# Reading a Nanobody Interface, Mutant by Mutant

The target is a nucleotide-binding universal stress protein of the UspA family from Methylococcaceae, possibly one domain of a longer chain. The binder is a nanobody of 115 residues, which meets its target mainly through three loops: CDR1, CDR2 and CDR3. Both chains are numbered sequentially from their first residue.

Target sequence: MLKLLIPVDDSPSSLRLAEHLYARLAWYKPPVEVHLLTVRPALHGDVGMFIDSEQIRQFHQEEGLKVLAPIRERLDADSIPYQIHIGVGDPAEVIVQYAREKDCDEIVMGASGRSPFAAFFTGSVPARVLHIADLPVSLIK

Starting design: QVQLVESGGGLVQAGGSLRLSCAASGFTSRIFIMAWYRQAPGKEREWVAAITFIGSTTKYADSVKGRFTISRDNAKNTVYLQMNSLKPEDTAVYYCYVLAPGPYWGQGTQVTVSA

This is the structural model for those sequences.
Amino acid sequence: MLKLLIPVDDSPSSLRLAEHLYARLAWYKPPVEVHLLTVRPALHGDVGMFIDSEQIRQFHQEEGLKVLAPIRERLDADSIPYQIHIGVGDPAEVIVQYAREKDCDEIVMGASGRSPFAAFFTGSVPARVLHIADLPVSLIK
Amino acid sequence: QVQLVESGGGLVQAGGSLRLSCAASGFTSRIFIMAWYRQAPGKEREWVAAITFIGSTTKYADSVKGRFTISRDNAKNTVYLQMNSLKPEDTAVYYCYVLAPGPYWGQGTQVTVSA
Repeated sequence: MLKLLIPVDDSPSSLRLAEHLYARLAWYKPPVEVHLLTVRPALHGDVGMFIDSEQIRQFHQEEGLKVLAPIRERLDADSIPYQIHIGVGDPAEVIVQYAREKDCDEIVMGASGRSPFAAFFTGSVPARVLHIADLPVSLIK
Repeated sequence: QVQLVESGGGLVQAGGSLRLSCAASGFTSRIFIMAWYRQAPGKEREWVAAITFIGSTTKYADSVKGRFTISRDNAKNTVYLQMNSLKPEDTAVYYCYVLAPGPYWGQGTQVTVSA
């Protein structure tokens, strides 16, 4: 069984990837197992003075589910089965960690030269994933 | 665009009361925690009180416990700070702060407590 990790965020490129995923999956030999992942930035350390670890986890879960909702809606409309994952931390490191933990065969990411996220922080998340991953990475425009 | 707008500051005699408010707008996600901080001249900004919007948790700095009460209006994304039994050492600029999501700071409102 081929296992794909598909990291997504709230960017247009993530939504475009979702809109075309059904056709994209035809390029893979069935069966294919899809893992959707979004990574949320960690809260500032001072938040622990005010809320406990369960409340912090609830915050990240709510934020992650909000980001995943339009992506999930599209995959559901196309009858694509998937599992969801919400990670916290540095996006590139968490993406590679999840790919290893789930024994994924490939990371499939949206990328756009015009995406605000593709241009931020001078080291875009896809570029950092390509640098540190030890498995195939596909960038889809 | 995110905005935090404080109001309710002013001049008051020691022993008096003020009620500060902070309205948050422009957030695209749910606010979980808001807080009040204050900064007296020549001092570092210090935490005063915090309130969660998930559950019913309030917390206070020791220096204000029993005198200040933080509360919220979830429908308006607004927090309030009721300040009673004010002392001259409470004189400061009071800042609204959103911690989760965050960090976002308000512009501050002056509170002056005269002897």

Structures and outcomes here are all computed: complexes are modelled, and binding is judged from those models, never measured. The starting design has no dependable placement on the target, so its contacts cannot be described. It is the first working design, and each mutant is compared with the working design of the moment.

## 1. Positions 29, 30 and 54

What if CDR1 takes alanine in place of Ser29 and threonine in place of Arg30, while CDR2 takes leucine in place of Ile54?

This mutant is disfavored by the calculation, and the working design stays. Neither version has a trustworthy pose, so no contact explains the result. Chemically, threonine gives up arginine's positive charge, while leucine merely reshapes a greasy side chain.

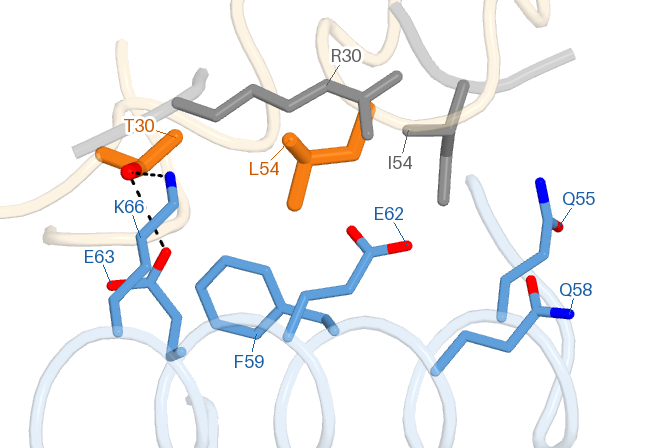
Threonine in place of Arg30 and leucine in place of Ile54, with target residues Gln55, Gln58, Phe59, Glu62, Glu63 and Lys66; the old side chain is gray, the new one orange and the target blue. In every panel, a dashed line is a polar contact in that particular model; the text counts only contacts that most of the models share.

## 2. Positions 32, 100 and 101

What do leucine in place of Phe32 in CDR1, and asparagine in place of Ala100 with tyrosine in place of Pro101 in CDR3, do together?

They are favored by the calculation, and this mutant becomes the working design. A usable pose now appears. The binder's Leu32 sits against target Leu43, Ile51 and Phe59; its Tyr101 covers target Pro41, Ala42 and Leu43; and the backbones of its Asn100 and target His44 share a hydrogen bond. Nonpolar and aromatic surface probably suits this greasy patch, but the three mutations cannot be ranked.

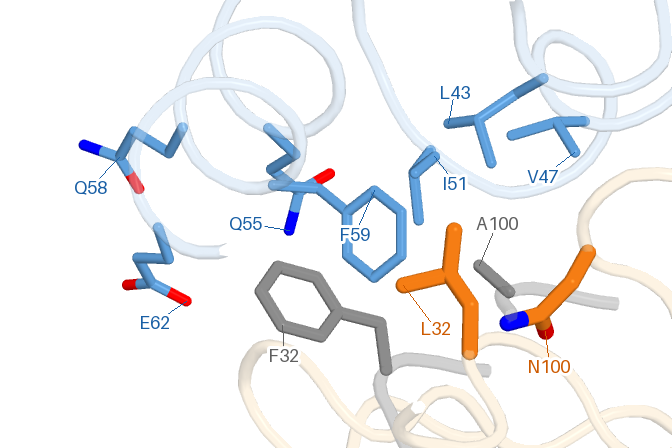
Leucine in place of Phe32 and asparagine in place of Ala100, near target residues Leu43, Val47, Ile51, Gln55, Gln58, Phe59 and Glu62.

## 3. Positions 33 and 102

Can CDR1 accept methionine in place of Ile33 while CDR3 accepts proline in place of Gly102?

The pair is strongly disfavored by the calculation, so neither mutation is kept. In the working design, Ile33 nestles against target Val47 and Phe50, while Gly102 only brushes His44. The mutant has no reliable pose to show what replaces these contacts. One possible reason is proline's rigidity, where glycine is flexible, but methionine may share the blame.

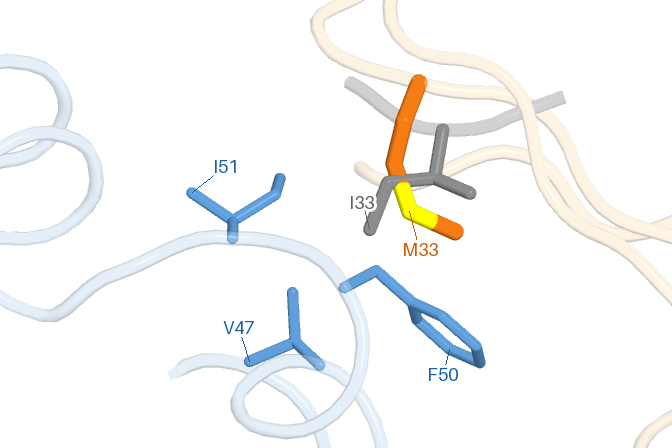
Methionine in place of Ile33, with target residues Val47, Phe50 and Ile51.

## 4. Positions 30, 33 and 100

Would more aromatic surface help, with tyrosine in place of Arg30, Ile33 and Asn100?

The triple mutant is strongly disfavored by the calculation, and the working design is unchanged. Its Arg30 forms salt bridges with target Glu62 and Glu63, though target Lys66, of like charge, is close by. Ile33 fills in against Val47 and Phe50, and Asn100 pairs through its backbone with His44. Tyrosine cannot replace arginine's charge, a likely cost, but the mutant's pose is too uncertain to assign blame.

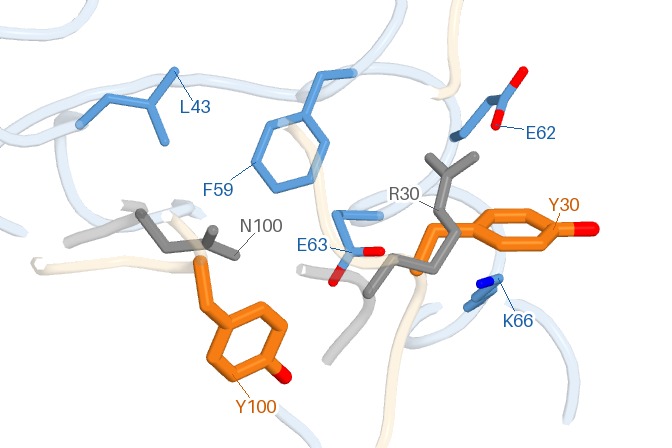
Tyrosine in place of Arg30 and of Asn100, with target residues Leu43, Phe59, Glu62, Glu63 and Lys66.

## 5. Positions 30 and 33

What if two CDR1 side chains shrink, with glycine in place of Arg30 and alanine in place of Ile33?

This mutant is neither favored nor disfavored by the calculation; the working design stays. The salt bridges to target Glu62 and Glu63 vanish, but Gly30 offers a backbone hydrogen bond to Glu63. Ala33 only grazes Ile51. Elsewhere the binder's Tyr37 and Trp47 settle on target Phe50 and Thr52 hydrogen-bonds to Gln55, while Leu99 loses its contacts with His44, Asp46 and Phe50. These gains and losses plausibly offset one another.

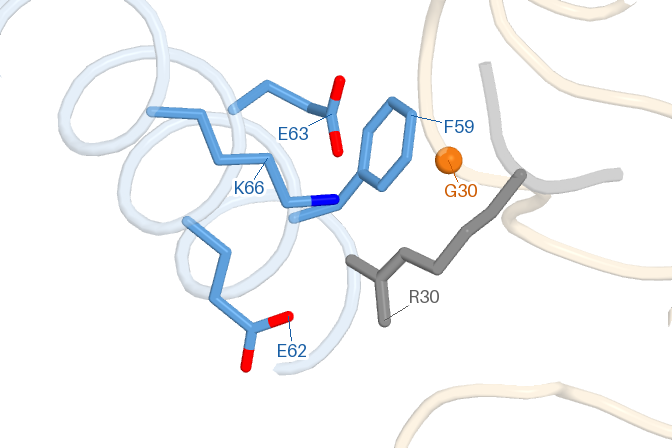
Glycine in place of Arg30, near target residues Phe59, Glu62, Glu63 and Lys66.

## 6. Positions 33, 99 and 101

How does the design respond to tyrosine in place of Ile33 in CDR1, with proline in place of Leu99 and glutamate in place of Tyr101 in CDR3?

It is strongly disfavored by the calculation, and none of the three is carried forward. The working design's Leu99 lies across target His44, Asp46, Val47 and Phe50, while Tyr101 covers Pro41, Ala42 and Leu43. Glutamate would bring charge to that nonpolar patch, a probable mismatch. With no settled pose and three mutations, the share of each is unknown.

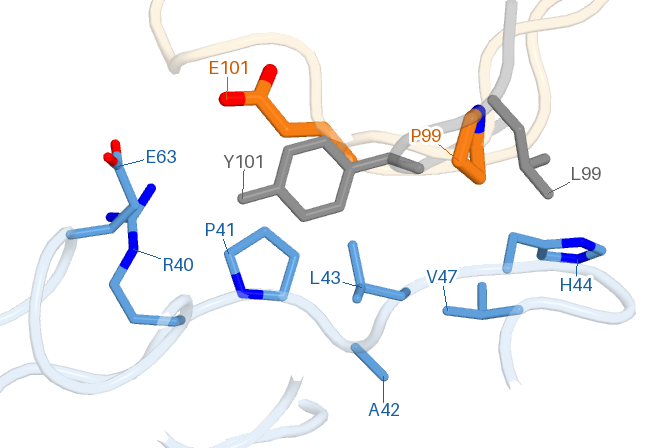
Glutamate in place of Tyr101 and proline in place of Leu99, with target residues Arg40, Pro41, Ala42, Leu43, His44, Val47 and Glu63.

## 7. Positions 101 and 103

Could CDR3 carry its aromatic ring two positions later, with proline in place of Tyr101 and phenylalanine in place of Pro103?

The swap is strongly disfavored by the calculation, and the working design remains. There, Tyr101 lies on target Pro41, Ala42 and Leu43, and Pro103 rests on His44. The mutant cannot be placed confidently. Proline lacks tyrosine's aromatic ring, which may matter at 101, though the change at 103 is not separated from it.

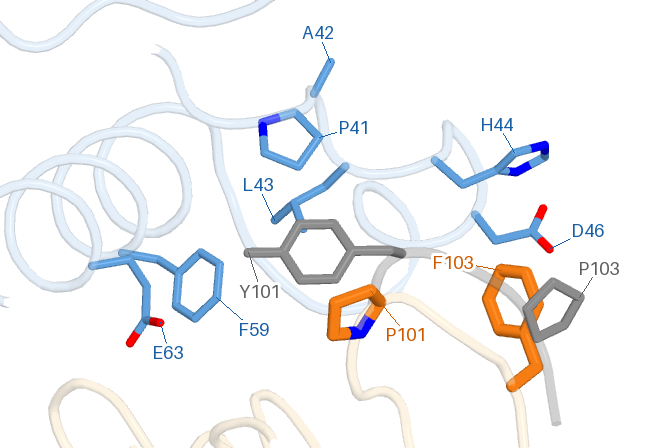
Proline in place of Tyr101 and phenylalanine in place of Pro103, near target residues Pro41, Ala42, Leu43, His44, Asp46, Phe59 and Glu63.

## 8. Positions 29 and 99

What follows from alanine in place of Ser29 in CDR1 and threonine in place of Leu99 in CDR3?

The calculation is indifferent, so the working design is kept. Ser29 makes only a glancing contact with target Glu63, and Ala29 makes no steady one. Thr99 keeps Val47 but gives up His44, Asp46 and Phe50. In partial exchange, the binder's Arg30 reaches Phe59, Trp47 reaches Phe50, and Tyr97 hydrogen-bonds to Asp46. Such compensation may explain the even result.

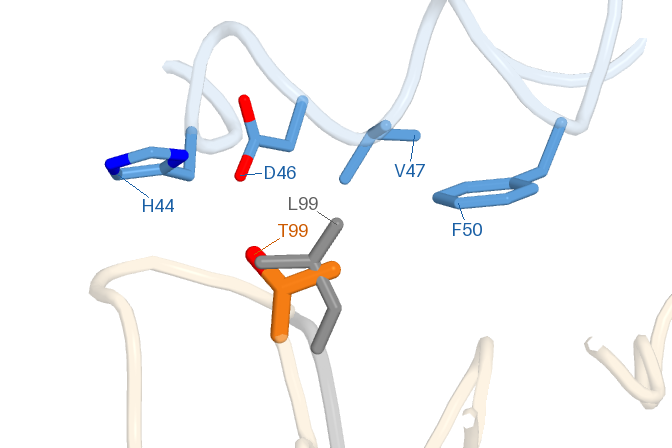
Threonine in place of Leu99, with target residues His44, Asp46, Val47 and Phe50.

## 9. Positions 30 and 102

Does phenylalanine in place of Arg30 work alongside proline in place of Gly102?

This mutant is disfavored by the calculation, and the working design holds. Arg30 has salt bridges with target Glu62 and Glu63 to lose; Gly102 has only a light touch on His44. Uncharged phenylalanine cannot form those salt bridges, a plausible cost. The lack of a firm pose leaves proline's part open.

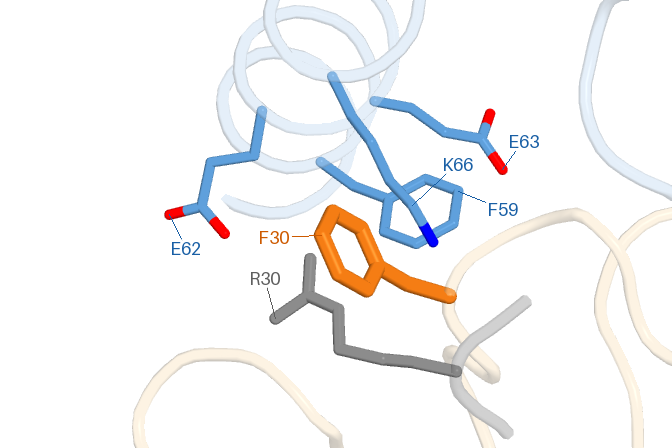
Phenylalanine in place of Arg30, near target residues Phe59, Glu62, Glu63 and Lys66.

## 10. Positions 99, 101 and 102

Can CDR3 absorb tryptophan in place of Leu99, glutamine in place of Tyr101 and serine in place of Gly102?

The combination is strongly disfavored by the calculation, and nothing is adopted. At stake are Leu99's contacts with target His44, Asp46, Val47 and Phe50, and Tyr101's with Pro41, Ala42 and Leu43. Tryptophan is much bulkier than leucine and may not fit the same space. No confident model shows where the new side chains go.

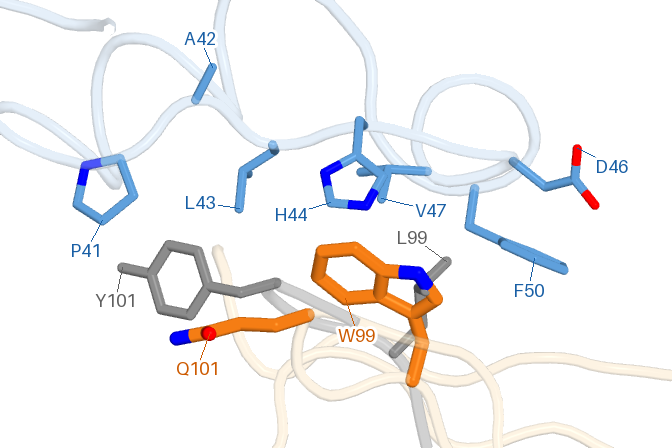
Tryptophan in place of Leu99 and glutamine in place of Tyr101, with target residues Pro41, Ala42, Leu43, His44, Asp46, Val47 and Phe50.

## 11. Positions 32 and 103

What if phenylalanine returns in place of Leu32, with glutamine in place of Pro103?

The pair is disfavored by the calculation, and Leu32 and Pro103 stay. Phe32 still covers target Leu43 and Phe59 but loses Ile51. Gln103 keeps its contact with His44 and adds a hydrogen bond, while the binder's Trp47 and Lys59 gain contact with Phe50. Against that, Arg30 loses its salt bridge with Glu62, Ile54 leaves Gln55, and Asn100 loses its backbone bond with His44. These losses probably outweigh the gains.

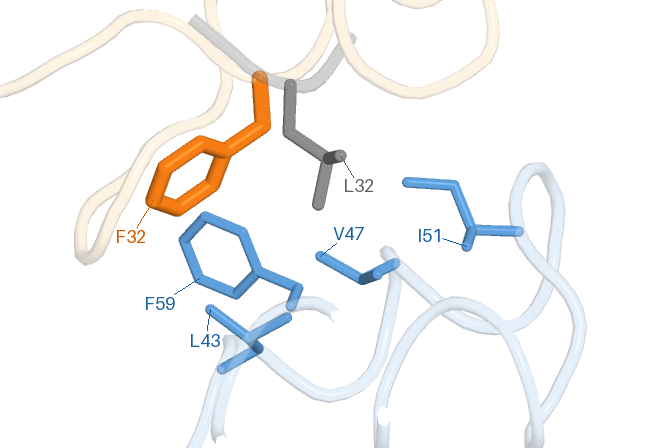
Phenylalanine in place of Leu32, near target residues Leu43, Val47, Ile51 and Phe59.

## 12. Positions 30, 99 and 101

How do proline in place of Arg30, isoleucine in place of Leu99 and serine in place of Tyr101 fare together?

They are disfavored by the calculation, leaving the working design as it was. Serine is small and polar, so it probably cannot cover target Pro41, Ala42 and Leu43 as Tyr101 does. Proline also removes the charge that meets Glu62 and Glu63. Isoleucine is the mildest change, but without a dependable pose its effect cannot be separated.

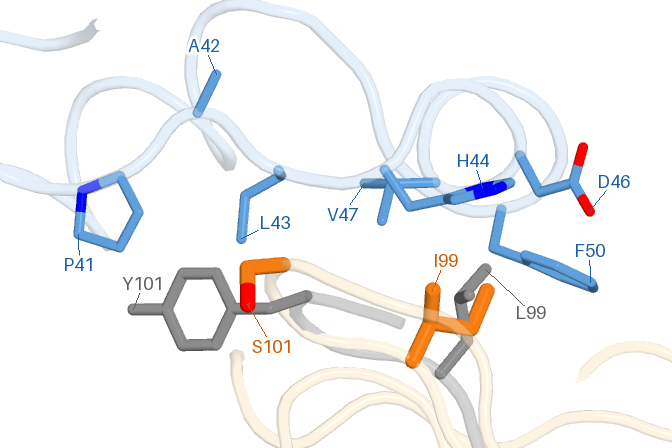
Isoleucine in place of Leu99 and serine in place of Tyr101, with target residues Pro41, Ala42, Leu43, His44, Asp46, Val47 and Phe50.

## 13. Positions 30, 52 and 103

What happens with glycine in place of Arg30, alanine in place of Thr52 in CDR2 and aspartate in place of Pro103?

This mutant is favored by the calculation and becomes the working design. Gly30 swaps the salt bridges for a backbone hydrogen bond to target Glu63. Ala52 now only skims Ile51 and Gln55, and Asp103 still rests on His44. Around them, the binder's Leu32 gains Val47, Ile33 gains Ile51, and Ile54 gains a backbone hydrogen bond to Gln55, though Lys59 loses its bond to Phe50's backbone. Better nonpolar contact may drive the result; no single mutation can claim it.

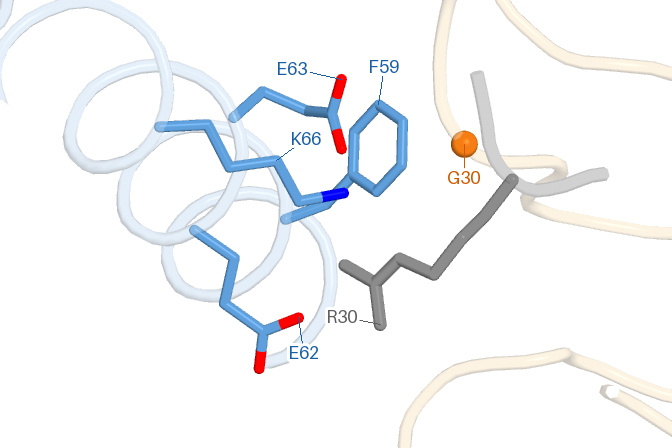
Glycine in place of Arg30, with target residues Phe59, Glu62, Glu63 and Lys66.

## 14. Positions 99, 101 and 102

Do valine in place of Leu99, histidine in place of Tyr101 and leucine in place of Gly102 suit the new working design?

They are disfavored by the calculation, and the working design stands. Val99 keeps only target Val47. His101 keeps Pro41 and gains a backbone-to-backbone hydrogen bond with His44, but loses Ala42, Leu43 and Phe59. Leu102 settles on His44, while Asn100 loses its own backbone bond there. The smaller side chains at 99 and 101 probably bury less nonpolar surface.

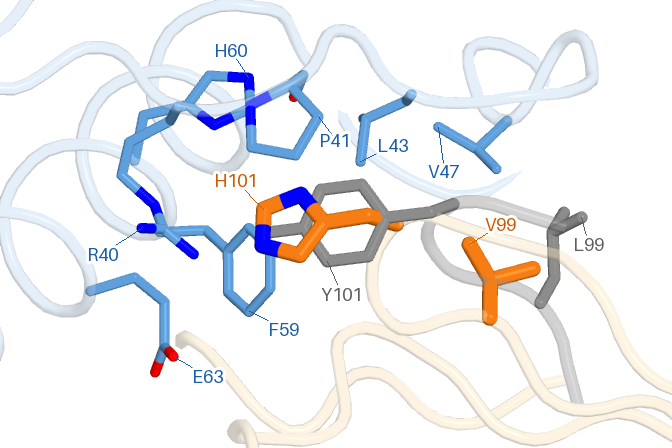
Histidine in place of Tyr101 and valine in place of Leu99, near target residues Arg40, Pro41, Leu43, Val47, Phe59, His60 and Glu63.

## 15. Positions 30, 33 and 102

Is there room for alanine in place of Gly30, tryptophan in place of Ile33 and tyrosine in place of Gly102?

The mutant is strongly disfavored by the calculation, and the working design is retained. Ile33 there touches target Val47, Phe50 and Ile51, Gly30 bonds through its backbone to Glu63, and Gly102 barely meets His44. All three replacements are larger, so crowding is a reasonable suspicion, but no reliable pose confirms it.

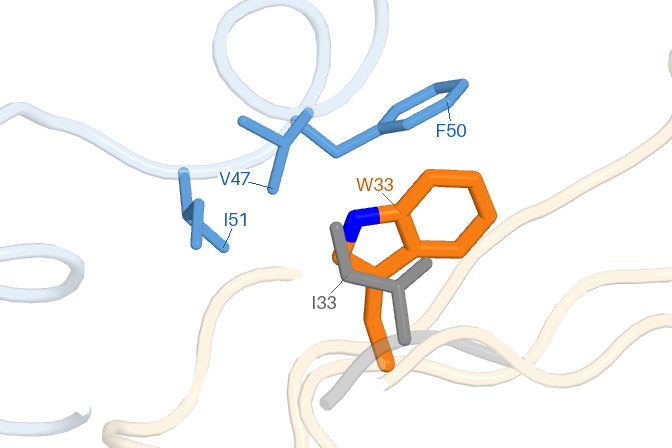
Tryptophan in place of Ile33, with target residues Val47, Phe50 and Ile51.

## 16. Positions 55 and 99

What do leucine in place of Gly55 in CDR2 and lysine in place of Leu99 in CDR3 do?

The pair is favored by the calculation and becomes the working design. Leu55, like Gly55, hardly meets target Gln55. Lys99 keeps Val47 and hydrogen-bonds to His44's backbone, giving up contact with Asp46 and Phe50. The binder's Tyr101 gains Glu63 and both contact and a hydrogen bond with His60, while losing Ala42. Leu32 loses Val47, and Asn100 its bond with His44. The new polar contacts may outweigh the losses, but the two mutations are not separated.

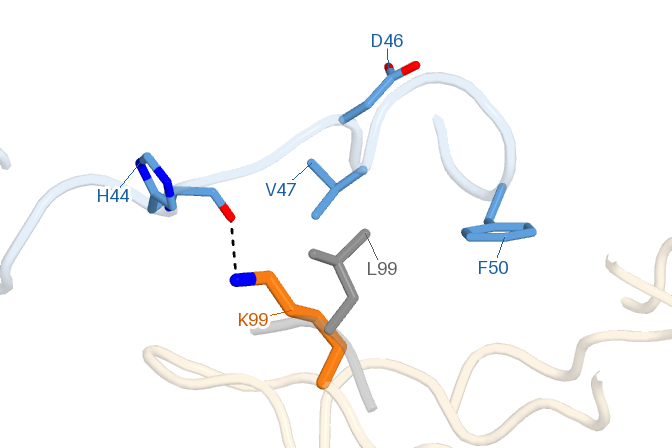
Lysine in place of Leu99, near target residues His44, Asp46, Val47 and Phe50.

## The final design

The last working design is the best overall, strongly favored over the starting design by the calculation. Its modelled interface earns moderate confidence, and whether it really binds is unknown.

Final design: QVQLVESGGGLVQAGGSLRLSCAASGFTSGILIMAWYRQAPGKEREWVAAIAFILSTTKYADSVKGRFTISRDNAKNTVYLQMNSLKPEDTAVYYCYVKNYGDYWGQGTQVTVSA

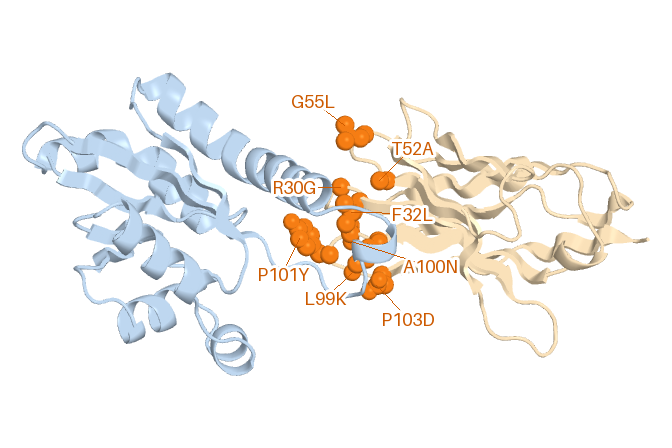
The whole final complex, with the target pale blue, the binder pale orange and the side chains that differ from the start shown as orange spheres.

## What this target wants from a binder

The predictions favor a binder that covers a nonpolar patch and bonds to the polar groups around it. Tyr101 is central: its ring spans target Pro41, Leu43 and Phe59 and reaches His60. Glutamate, proline, glutamine, serine and histidine there all appear in disfavored mutants, though never alone.

In CDR1, the predictions favor aliphatic side chains: Leu32 against Leu43, Ile51 and Phe59, and Ile33 against Val47, Phe50 and Ile51. Methionine, tyrosine and tryptophan at 33 occur only in strongly disfavored combinations. Position 30 works as arginine or glycine; the larger uncharged residues tried there all come in disfavored company.

In CDR2, Ile54 lies on Gln55, Gln58 and Phe59, Thr57 hydrogen-bonds to Gln55, and Lys59 bonds to Met49's backbone while touching Phe50, which framework Trp47 also covers. At 99, lysine can join a nonpolar contact to a hydrogen bond, and threonine is tolerated, while proline and tryptophan look risky. Gly102 is best left alone: every replacement falls in a disfavored mutant, although other mutations always accompany it.